# Mutating a nanobody against a DUF222 domain-containing protein

The target sequence, from a DUF222 domain-containing protein: MEVRRPKVLDTHPGEEIVAWAREQLAIAQSILDNPGGGLLFATQTIGQVRSGLAERDATRWREVVELLDRAEDASVHREFGVARKLLDEAAAKVV

The starting nanobody: QVQLQESGGGLVQAGGSLRLSCTTSGRISSIKIVSWFRQAPGEEREFVGAILVANGITDYADSVKGRFTISRDNAKNTFYLQMNSLKTEDTAVYYCAAGETYNVKAPEGYDYWGQGTQVTVSS

In the starting model, the nanobody sits against a largely helical surface, with all three of its CDR loops gathered around target Phe41. Nearby, the target offers hydrophobic Ile27, Ile31 and Leu40, along with polar Gln24, Gln44, Thr45 and Gln48.

Every structure and outcome here is computed, and none comes from an experiment. Each round makes one mutation in the parent, meaning the best design so far, and is judged against it. Residues are numbered sequentially along each chain, without an antibody numbering scheme.

Round 1. Binder Asn103, in CDR3, grazes target Gly36. What does N103D do to binding? Prediction: improved binding, and this variant becomes the parent. Asp103 lightly touches target Gly36 and Gly37. The mutation adds a negative charge with little change in shape, but these faint contacts do not explain the gain.

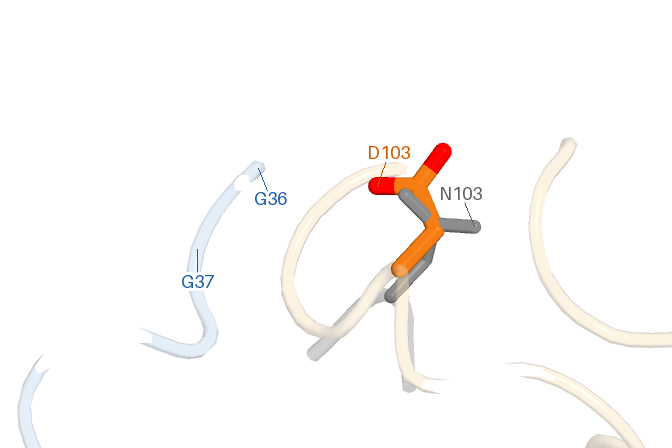
N103D beside target Gly36 and Gly37, with the old side chain in gray, the new one in orange and target residues in blue. In every panel, a dashed line is a polar contact in that particular model; the discussion ignores those that don't recur across predictions.

Round 2. Binder Ser29, in CDR1, has no consistent contact with the target. How does S29P look for binding? Prediction: about the same, so the parent stays. Proline makes no lasting contact either, and the loop appears to tolerate its more restricted backbone.

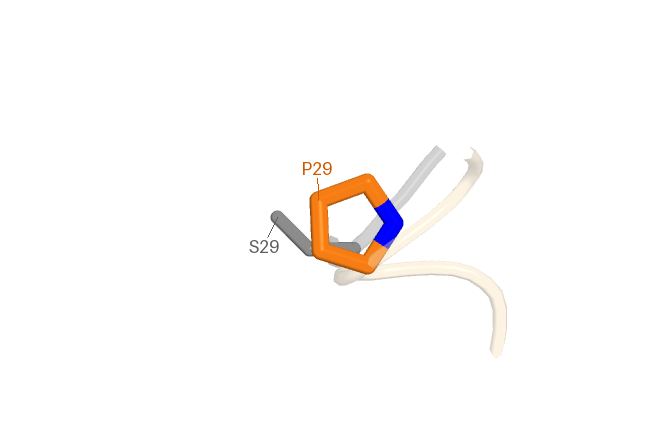
S29P, with no target residue close enough to be drawn.

Round 3. Binder Ile31, also in CDR1, lacks a stable partner on the target. Does I31N improve affinity? Prediction: no, affinity drops. Asn31 brushes target Ile27, and hydrogen bonds appear from binder Ser30 to target Glu23 and from the binder Tyr102 backbone to target Gly37 and Gly38. However, binder Tyr102 and Val104 lose their packing on target Ile27 and Gly37, respectively. The isoleucine may help position the neighboring loop.

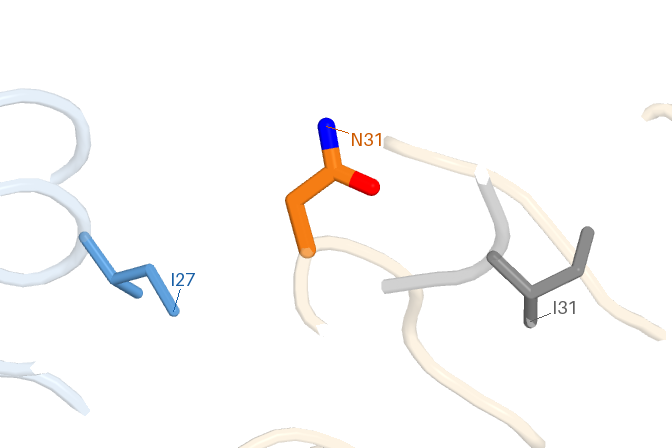
I31N near target Ile27, with the old binder laid onto the new pose.

Round 4. Binder Asn55, in CDR2, hydrogen-bonds to target Gln24 and Thr45. What is the verdict on N55S? Prediction: detrimental. Serine loses both bonds and only skims target Gln24 and Gln48, although binder Val104 gains a backbone hydrogen bond with target Gly36. A short hydroxyl side chain probably cannot bridge the partners that the amide reaches.

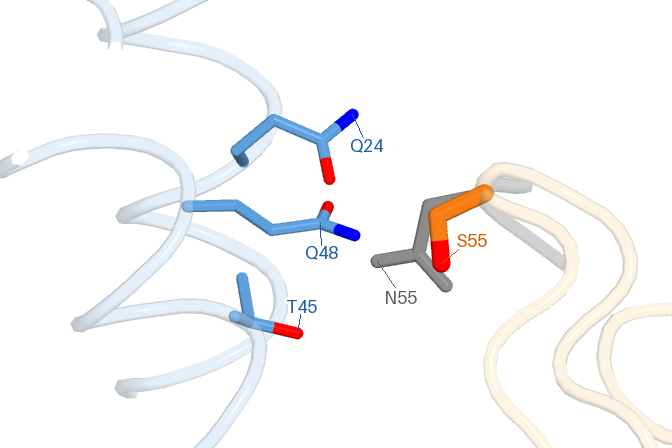
N55S with target Gln24, Thr45 and Gln48.

Round 5. Binder Leu52, in CDR2, rests against target Phe41. Would you keep L52I or drop it? Prediction: drop it, as binding suffers badly. Isoleucine still meets Phe41, so the contacts alone do not account for the loss. Moving the branch closer to the backbone may spoil a close fit around the ring.

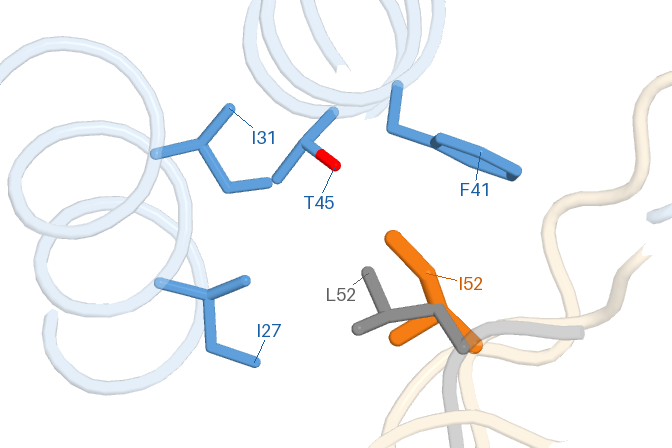
L52I among target Ile27, Ile31, Phe41 and Thr45.

Round 6. N55F puts an aromatic ring in place of the binder amide that bonds to target Gln24 and Thr45. How does binding respond? Prediction: it is severely impaired. The variant has no reliable modelled pose, so its contacts are uncertain. Phenylalanine cannot supply the amide's hydrogen bonds, and its bulk may add to the cost.

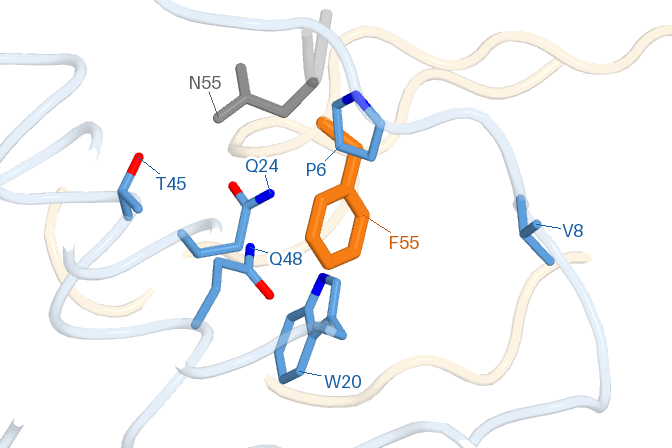
N55F with target Pro6, Val8, Trp20, Gln24, Thr45 and Gln48.

Round 7. N55E swaps the same binder asparagine, partner to target Gln24 and Thr45, for a longer, charged residue. How does that look for binding? Prediction: very poor, with a large loss. The pose is again uncertain. Glutamate can accept hydrogen bonds but has no side-chain donor, and its length or charge may also be a mismatch.

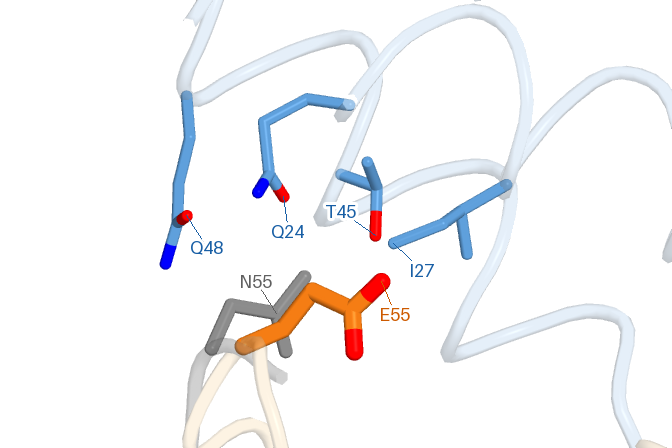
N55E laid onto the earlier design's pose, near target Gln24, Ile27, Thr45 and Gln48.

Round 8. Binder Ile57, in CDR2, lies against target Phe41, Gln44, Thr45 and Gln48. Does I57Q raise affinity? Prediction: no, affinity falls sharply. Glutamine keeps the contacts with Phe41 and Gln44 and hydrogen-bonds to Gln48, but loses the packing on Thr45. The new bond seems a poor trade for isoleucine's compact hydrophobic shape, even among polar neighbors.

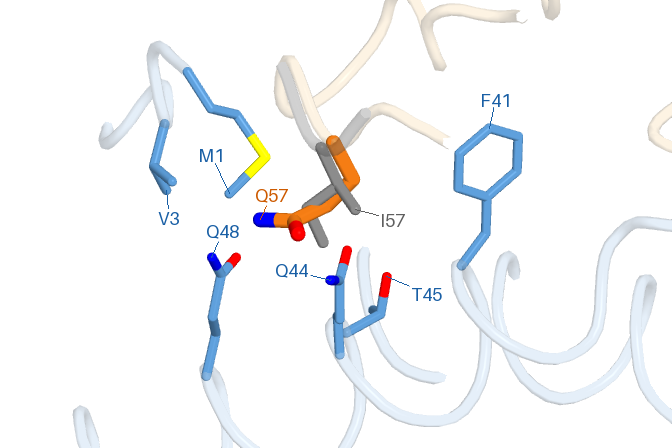
I57Q with target residues including Phe41, Gln44, Thr45 and Gln48.

Round 9. Binder Asp59, in CDR2, sits against target Leu40 and Phe41. The verdict on D59L? Prediction: strongly beneficial, and the parent now carries N103D and D59L. The pose shifts, with leucine keeping both contacts and reaching target Met1 and Val3. Binder Phe47 also meets target Met1, binder Ile57 reaches target Arg5, and binder Asn55 gains a backbone hydrogen bond to target Gln48. Leucine probably suits this greasy patch because it avoids the cost of pulling a charge out of water.

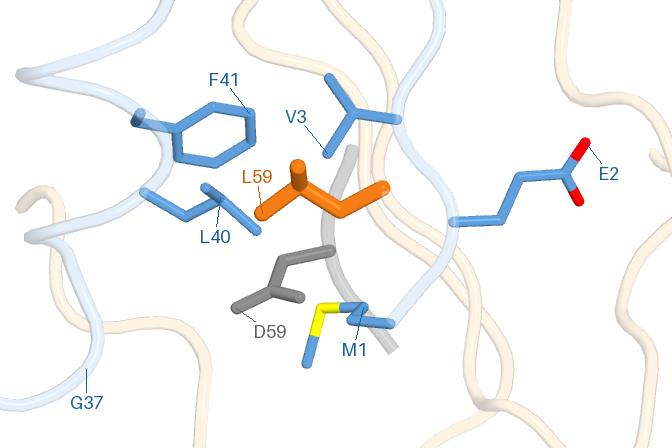
D59L with target Met1, Glu2, Val3, Gly37, Leu40 and Phe41.

Round 10. Binder Gly56, in CDR2, makes glancing contact with target Arg4 and Pro6. Is G56V one to keep or drop? Prediction: drop it, since binding weakens. Valine makes the same faint contacts, which leaves the loss unexplained. The loop may need a backbone shape that glycine adopts more easily.

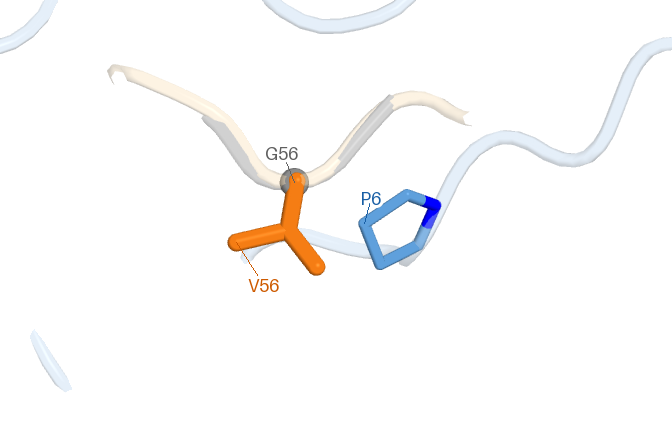
G56V beside target Pro6.

Round 11. Binder Thr58, in CDR2, shares a backbone-to-backbone hydrogen bond with target Arg4. What is the effect of T58A? Prediction: essentially unchanged binding, and the parent keeps threonine. Alanine preserves that bond, though a backbone hydrogen bond from binder Phe68 to target Arg4 disappears. Position 58 seems to contribute mainly through its backbone.

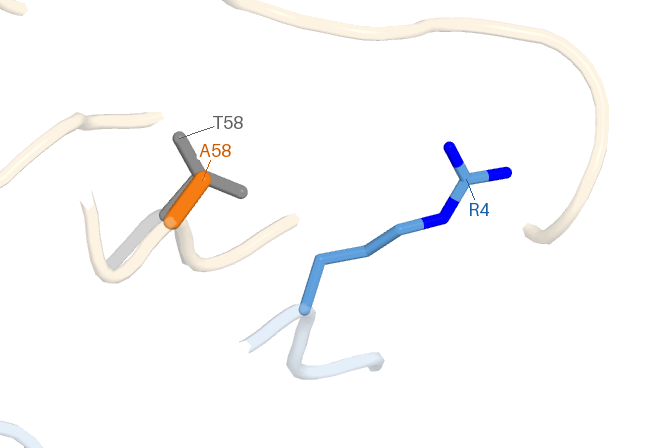
T58A beside target Arg4.

Round 12. Binder Asn55 now has a backbone hydrogen bond to target Gln48 alongside its bonds to Gln24 and Thr45. How does N55L look? Prediction: binding deteriorates greatly. No dependable pose emerges. Leucine is close to asparagine in size but nonpolar, so the four substitutions together suggest that both the amide and its reach matter.

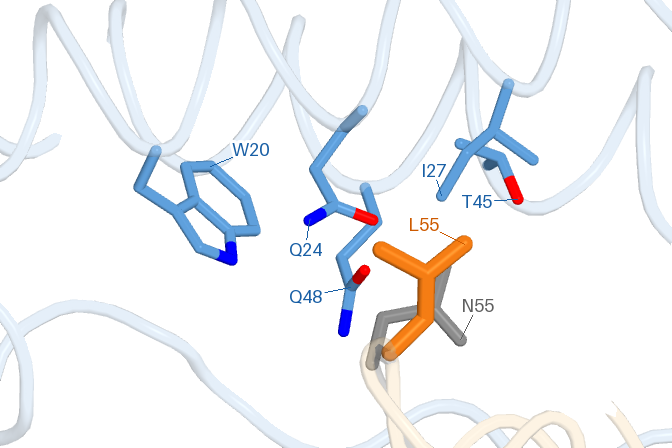
N55L laid onto the earlier design's pose, near target Trp20, Gln24, Ile27, Thr45 and Gln48.

Round 13. Binder Ile57 currently contacts target Arg5, Phe41, Gln44, Thr45 and Gln48. Does I57L improve affinity? Prediction: no, it drops steeply. Leucine trades target Arg5 and Gln48 for Val3 and Pro6. Binder Asn55 loses its backbone bond to Gln48, and binder Tyr60 and Gly66 lose contacts with target Glu2. With glutamine also disfavored, isoleucine's particular shape appears to matter beyond its hydrophobicity.

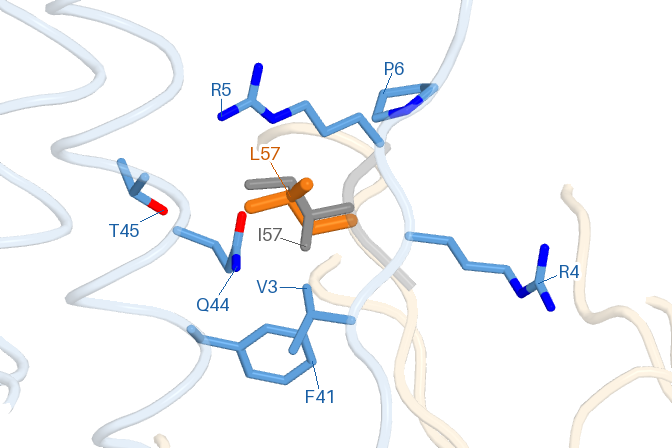
I57L with target Val3, Arg4, Arg5, Pro6, Phe41, Gln44 and Thr45.

Round 14. Binder Ile33, in CDR1, leans on target Phe41. What is the verdict on I33A? Prediction: highly detrimental. Alanine has no persistent target contact, and binder Ile57 loses its packing on target Thr45, although binder Asp103 settles against target Gly37. Trimming the side chain probably leaves a gap beside the aromatic ring.

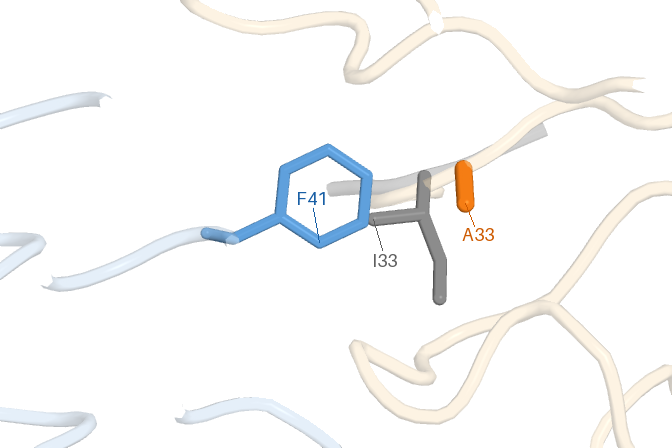
I33A beside target Phe41.

Round 15. Binder Ile51, in CDR2, only just reaches target Phe41. Would you keep I51F? Prediction: drop it, because binding suffers. Phenylalanine's contact with Phe41 is equally slight, so the interface offers no clear explanation. The larger ring might disturb packing within the nanobody.

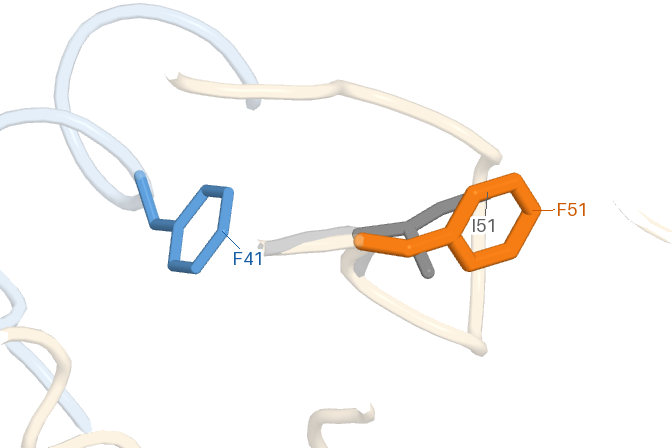
I51F near target Phe41.

Round 16. Binder Val104, in CDR3, nestles against target Gly37 and Phe41. What does V104F do to binding? Prediction: improved binding, and the mutation is carried forward. Phenylalanine retains both contacts and adds target Met1 and Leu40. Its ring likely covers more of the hydrophobic patch that binder Leu59 also touches.

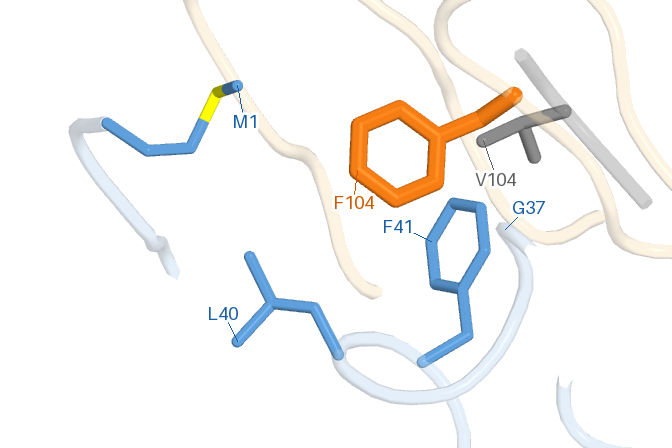
V104F with target Met1, Gly37, Leu40 and Phe41.

The best design overall combines N103D, D59L and V104F. It is predicted to bind far better than the starting nanobody, and its interface is modelled with confidence.

The final sequence: QVQLQESGGGLVQAGGSLRLSCTTSGRISSIKIVSWFRQAPGEEREFVGAILVANGITLYADSVKGRFTISRDNAKNTFYLQMNSLKTEDTAVYYCAAGETYDFKAPEGYDYWGQGTQVTVSS

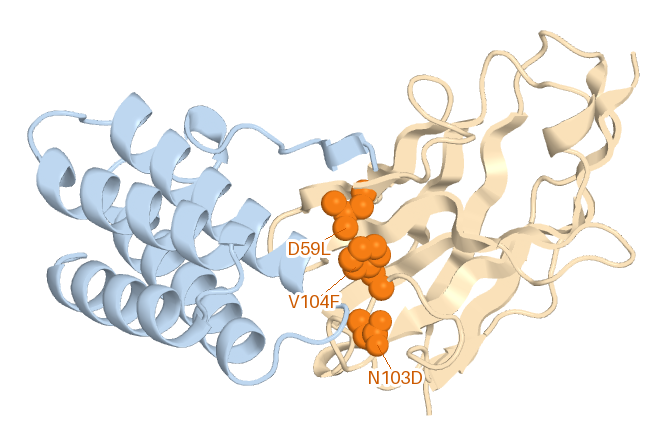
The final complex, with the target in pale blue, the binder in pale orange and the side chains changed by N103D, D59L and V104F as orange spheres.

For this target, the predictions favor a fitted hydrophobic surround for Phe41, supplied by binder Ile33, Ala50, Leu52, Ile57, Leu59 and Phe104. Leucine at 59 and phenylalanine at 104 also cover target Met1 and Leu40, while binder Tyr102 covers target Ile27 and Ile31. Among polar positions, the predictions favor asparagine at binder 55, bonded to target Gln24 and Thr45, and aspartate at 103, for less clear reasons. Binder Thr58 and Tyr60 pair their backbones with target Arg4 and Glu2.

The models argue against replacing binder Asn55, shrinking Ile33, enlarging Ile51 or Gly56, or putting asparagine at binder position 31. Even exchanging leucine and isoleucine carries a large predicted cost beside target Phe41, where the favored arrangement keeps leucine at binder 52 and isoleucine at 57.